Designing a minibinder against a helix-turn-helix domain protein

The target was a helix-turn-helix type 11 domain-containing protein from Planctomycetota, possibly represented here by just one domain.

Target sequence: MSNPNITTEEAARCLRLLKAADKPMTAALIAARLYLSGSRETQRRHVRALIKHLRDECGTHIIATLWGGYFLTDDLQLWRDYNEGRSITAKRIFAEVHKRKRMLQDRTGQGFLFGQRMSVGLG

Starting design, a minibinder of 63 residues: MTEKERKLLAAKQEFKRKMEALGVRYNDVMSSKPFDRAEYNRIMDETDDAPDEYEDNVIEIRA

In silico complex, binder last:
Amino acid sequence: MSNPNITTEEAARCLRLLKAADKPMTAALIAARLYLSGSRETQRRHVRALIKHLRDECGTHIIATLWGGYFLTDDLQLWRDYNEGRSITAKRIFAEVHKRKRMLQDRTGQGFLFGQRMSVGLG
Amino acid sequence: MTEKERKLLAAKQEFKRKMEALGVRYNDVMSSKPFDRAEYNRIMDETDDAPDEYEDNVIEIRA
């Protein structure tokens, strides 16, 4: 689902910048080249929304790096590894929160129903 | 600890705090009746954004 502040024209311009770049581009640099308005934080949020739109709606393989920013890749294995890493991180944190909730429920004597423990599912 | 190192640690701690808060909201929405689809979608969108925000912050600190 696209961000309501994202236009097709802006996304296309962002993609052209990434295609033309010979090295990763920071959110700040992308914002500058797109002439985005607002505070630095507003501009960075707008860029992140553009990147999300390109990933989600256009199938564009855009990787973010901690050392250089965003870049396009046609390396499918690199793209899969990138997404797997993000997925593992989120799943690990959510699992820790869920485990803490379950341990609290067990300690507080959560509802007893015919010898069954309440099942806790995470999607 | 240097100022840059302190800022990098704070950024990582904030990312973890955001992800944990999303996990709490996720547990709540998955237990809610009726199922709140709009809240679920907001959680997923924020979960997608948080790593990119963290990466943006790290880049700015290191600059």

The site had several chemical faces. The target's helices displayed a basic patch of Arg40, Arg44, Arg48, Lys52, Arg55 and Arg86. Beside it lay a strand-and-loop region including Ala64, Leu66 and Tyr70. A largely nonpolar helical stretch, Thr89, Ala90, Ile93 and Phe94, led on to Val97, His98 and Lys101. The binder's first helix lay along this stretch, while its second faced the basic patch and the loop.

All structures and binding effects described here were computed, and none was measured in a laboratory. Each round tested one replacement in the incumbent, the best design so far.

The first round tested N27L in the binder's first helix, where Asn27 rested against the target's Lys101. By the model's reckoning, the variant was a weaker binder than the incumbent. It could not be placed reliably, so its contacts were unknown. A greasy side chain may have been a poor neighbour for the charged lysine.

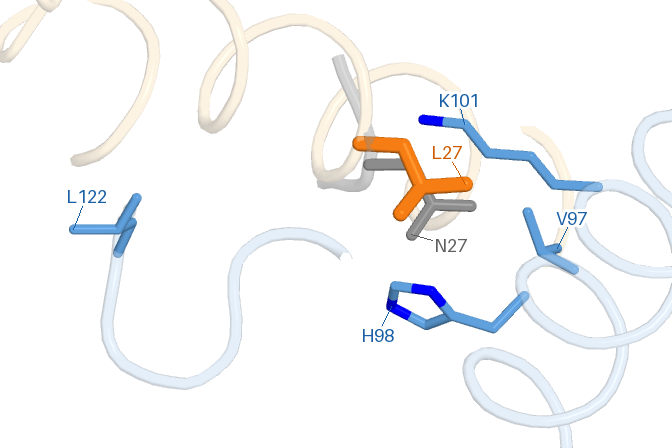
N27L near the target's Val97, His98 and Lys101, with the old side chain in gray, the new one in orange and target residues in blue. These views use one predicted model apiece and draw its polar contacts as dashes; only those that persist from model to model count as bonds in the text.

Next came D28V at the adjacent position, where the binder's Asp28 only grazed the target's Lys101. Carrying D28V, the binder was predicted to be severely impaired in binding, and no dependable complex emerged. So faint a contact hardly explained the loss. Valine, which branches close to the backbone, may have suited this part of the helix poorly.

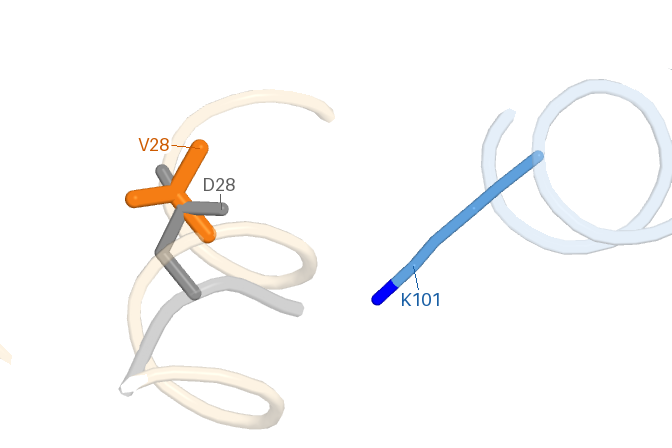
D28V beside the target's Lys101.

I59T altered the second helix, where the binder's Ile59 lay against the target's Thr26 and Leu66. Were the binder to take on I59T, the expected result would be essentially no change in binding. Threonine kept Thr26 but lost Leu66, while the binder's Asp28 gained a salt bridge to the target's Lys101. The position apparently tolerated a smaller, more polar residue, but the incumbent stayed.

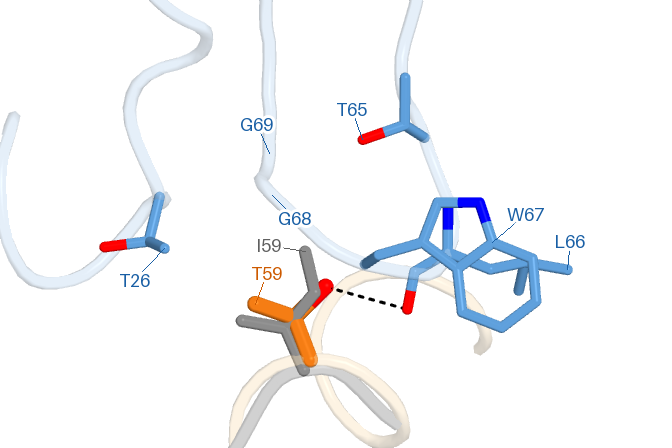
I59T with the target's Thr26 and the segment from Thr65 to Gly69.

D52Y replaced the binder's Asp52, which leaned on the target's Arg48 and formed salt bridges with Arg55 and Arg86. In the prediction, the variant engaged the target far less strongly than the incumbent did. Its position on the target was uncertain. A bulky, neutral ring presumably could not stand in for a compact carboxylate among arginines.

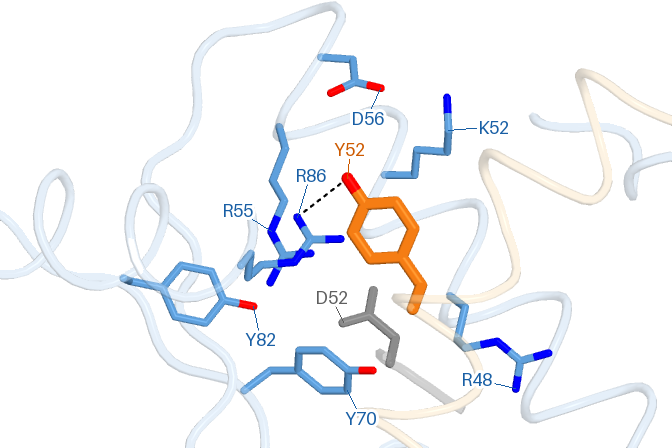
D52Y amid target residues including Arg48, Arg55 and Arg86.

The following round tried E53L. The binder's Glu53 touched the target's Arg48 and also sat close to the target's Glu41, a like charge. E53L, when placed in the incumbent, shifted predicted binding very favorably, and the variant became the new incumbent. Leucine itself merely brushed Arg48, so the gain probably came from removing repulsion with Glu41. Other contacts moved too: the binder's Met19 reached the target's Phe94, its Glu55 reached Tyr82, and its Asp49 took over from Asp48 in pairing with Lys52.

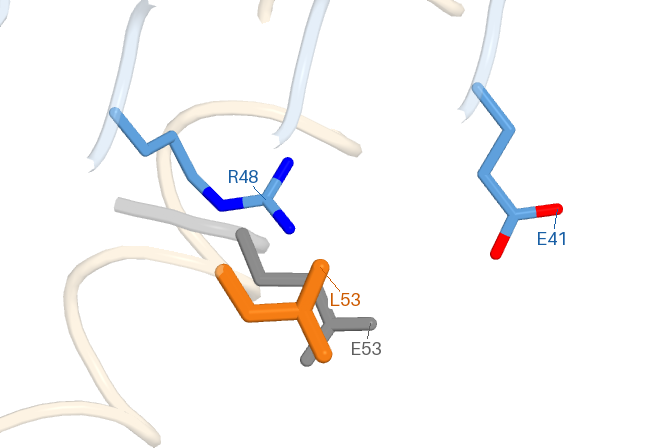
E53L with the target's Glu41 and Arg48.

E55K reversed a charge in the second helix. The binder's Glu55 lay across the target's Ala64, Leu66, Tyr82 and Arg86, with a hydrogen bond to the tyrosine and a salt bridge to the arginine. By the model's reckoning, the E55K variant was a much weaker binder than the incumbent, and it had no trustworthy placement. Lysine would likely have repelled Arg86, and its charged amine could not accept a hydrogen bond.

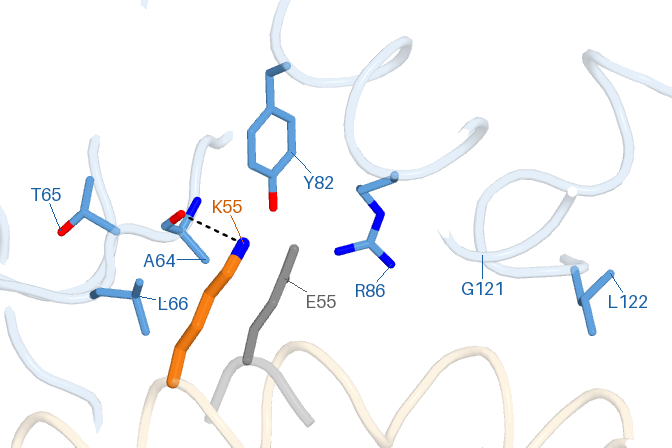
E55K among target residues including Ala64, Leu66, Tyr82 and Arg86.

D56N exchanged an acid for its amide. The binder's Asp56 formed salt bridges with the target's Arg44 and Arg48 and nestled against the latter. Carrying D56N, the binder was predicted to be greatly impaired, with no well-defined bound arrangement. Since asparagine is almost the same size and shape as aspartate, the result pointed to the negative charge as the essential feature.

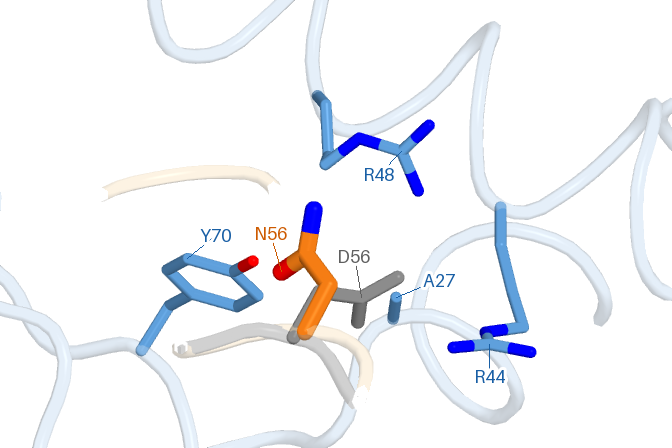
D56N, superimposed on the incumbent's pose, with the target's Ala27, Arg44, Arg48 and Tyr70.

A50V changed the binder's Ala50, a second-helix residue that made no consistent contact with the target. Were the binder to take on A50V, the modelled result would be an improvement in binding, so it joined E53L in the incumbent. Valine made no lasting contact either. Elsewhere, the binder's Asp48 regained a backbone hydrogen bond with the target's Arg86, its Asn27 moved from Lys101 to His98, and its Met19 slipped off Phe94. These shifts offered no clear explanation, though an indirect effect through the binder's own packing was possible.

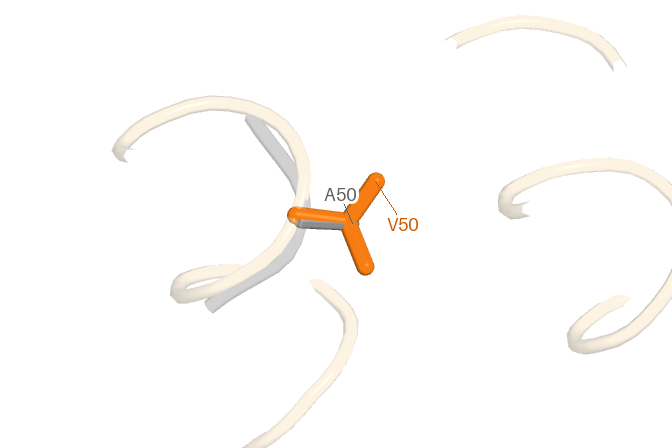
A50V, with no target residue near enough to be drawn.

E55D shortened the binder's Glu55, which still met the target's Ala64 and Leu66 and bonded to Tyr82 and Arg86. The E55D variant was computed to engage the target far less strongly than the incumbent did. Aspartate retained Ala64 and Leu66 but lost Tyr82 and Arg86, and the binder's Arg62 lost its hydrogen bond to the backbone of the target's Leu66. Taken with E55K, this suggested that the position needed both a negative charge and the reach of glutamate.

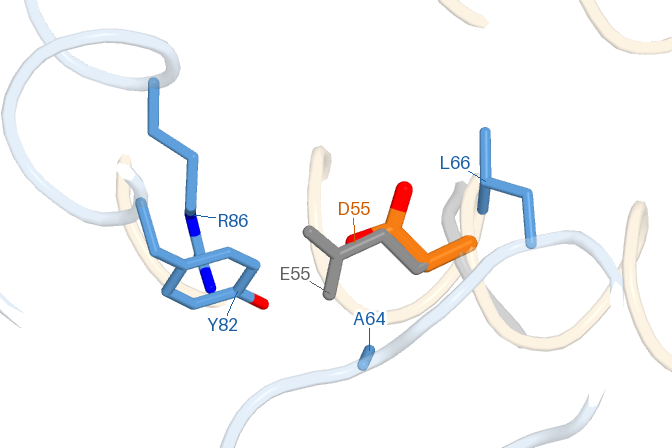
E55D with the target's Ala64, Leu66, Tyr82 and Arg86.

F15T concerned the first helix, where the ring of the binder's Phe15 rested on the target's Thr89. F15T, when placed in the incumbent, shifted predicted binding very unfavorably, and the model could not settle on a complex. Threonine probably offered too little nonpolar surface, either to cover the target's helix or to support the binder's own fold.

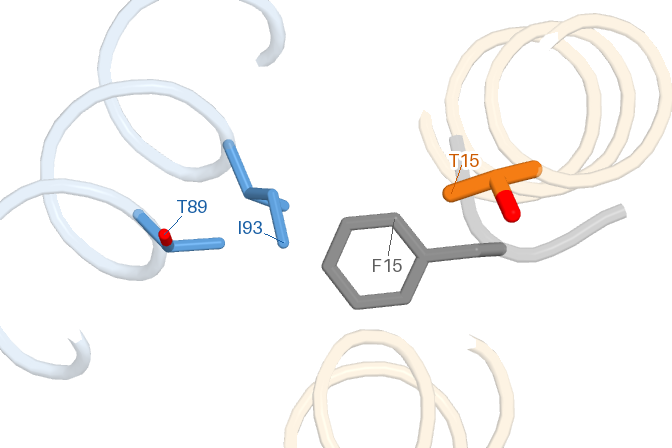
F15T near the target's Thr89 and Ile93.

D28E lengthened the binder's Asp28, which in this incumbent formed a salt bridge with the target's Lys101. By the model's reckoning, the variant was about as good a binder as the incumbent, which was retained. Glutamate held no persistent contact, so the salt bridge seemed dispensable. The earlier loss with valine therefore more likely reflected its shape or nonpolar character than a missing ion pair.

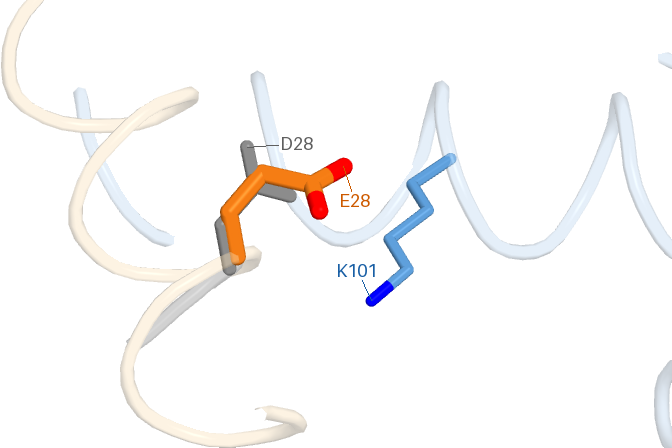
D28E beside the target's Lys101.

L22F enlarged the binder's Leu22, which sat against the target's Phe94. Carrying L22F, the binder was expected to be badly impaired in binding, and it could not be positioned with any certainty. Both residues are hydrophobic, so shape was the likely issue: a rigid ring may not have fitted the space that leucine occupied.

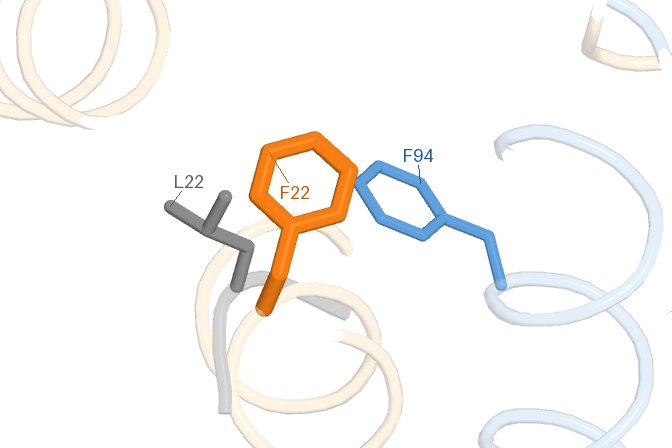
L22F, superimposed on the incumbent's pose, with the target's Phe94.

N27G removed the side chain of the binder's Asn27, by then in contact with the target's His98. Were the binder to take on N27G, the prediction was for little or no change in binding, and the incumbent stood. Glycine made only glancing contact with the target's Lys101. Asparagine thus appeared to contribute little, and the earlier leucine had probably added something unwelcome.

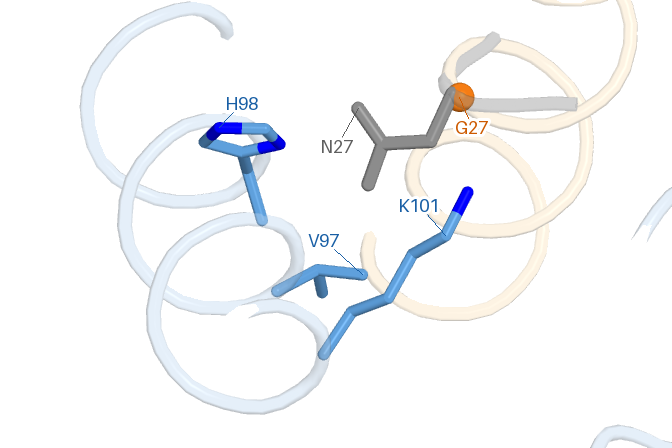
N27G near the target's Val97, His98 and Lys101.

D56W put a large aromatic residue in place of the binder's Asp56, still paired with the target's Arg44 and Arg48. The variant was predicted to engage the target much less strongly than the incumbent did, and it yielded no reliable bound structure. Crowding may have contributed, but the missing charge was the explanation that also fitted D56N.

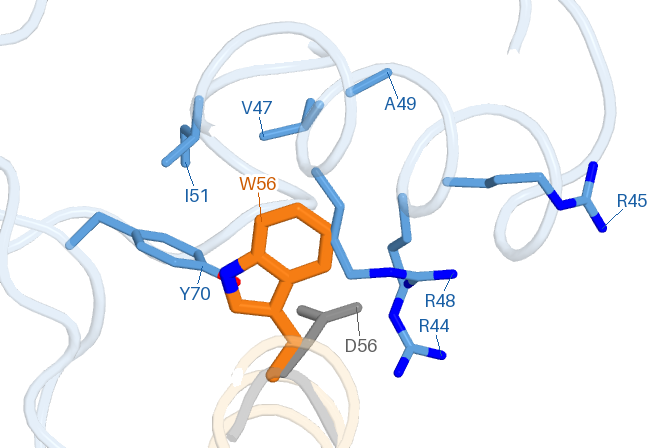
D56W, superimposed on the incumbent's pose, among target residues including Arg44, Arg48 and Tyr70.

P51F replaced the binder's Pro51, a second-helix residue that only skimmed the target's Arg86. P51F, when placed in the incumbent, favorably shifted computed binding and was carried forward with A50V and E53L. The new ring lay against the target's Arg86, Thr89 and Ala90. The binder's Phe15 and Lys16 also reached the target's Ile93, and Lys16 gained a salt bridge to Glu96. Phenylalanine probably covered underused surface, and removing proline may also have steadied the helix.

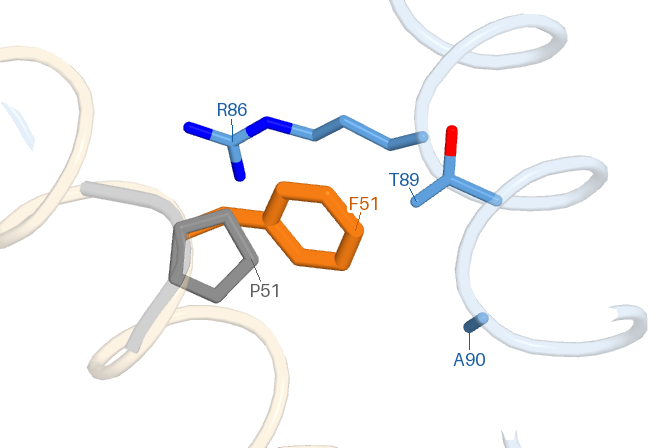
P51F with the target's Arg86, Thr89 and Ala90.

V58L slightly enlarged the binder's Val58, which touched the target's Leu66. By the model's reckoning, the variant bound about as well as the incumbent, and it was not adopted. Leucine kept the contact with Leu66, suggesting that either aliphatic side chain could serve beside this loop.

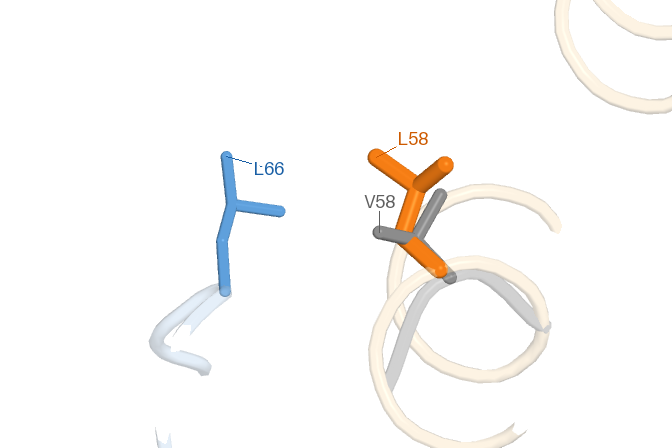
V58L with the target's Leu66.

The best design overall carried A50V/P51F/E53L. It was predicted to bind far better than the starting design, with a confidently modelled interface.

Final sequence: MTEKERKLLAAKQEFKRKMEALGVRYNDVMSSKPFDRAEYNRIMDETDDVFDLYEDNVIEIRA

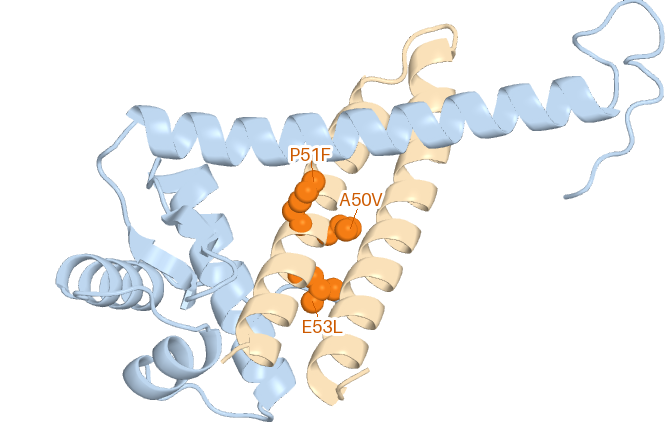
The final complex, with the target in pale blue, the binder in pale orange and the side chains that differ from the start as orange spheres.

Taken together, the predictions favored a binder with precisely placed acids facing the target's arginines. These were Asp52 for the target's Arg55 and Arg86, Asp56 for Arg44 and Arg48, and a full-length Glu55 for Tyr82 and Arg86. Neutralizing binder position 52 or 56, or reversing or shortening position 55, was heavily penalized. Acid was not welcome everywhere, however: at binder position 53, near the target's Glu41, neutral leucine was much preferred.

Along the target's helix from Thr89 to Phe94, the predictions favored well-fitted hydrophobic residues: phenylalanine at binder positions 15 and 51, and leucine at 22. A small polar residue at 15 and an aromatic ring at 22 were things to avoid. Valine was preferred to alanine at binder position 50, for reasons the contacts did not reveal. Binder positions 58 and 59, by the target's Leu66, accepted modest changes. Positions 27 and 28, near the target's Lys101, tolerated glycine and glutamate respectively, but the predictions argued against the hydrophobic side chains tried there.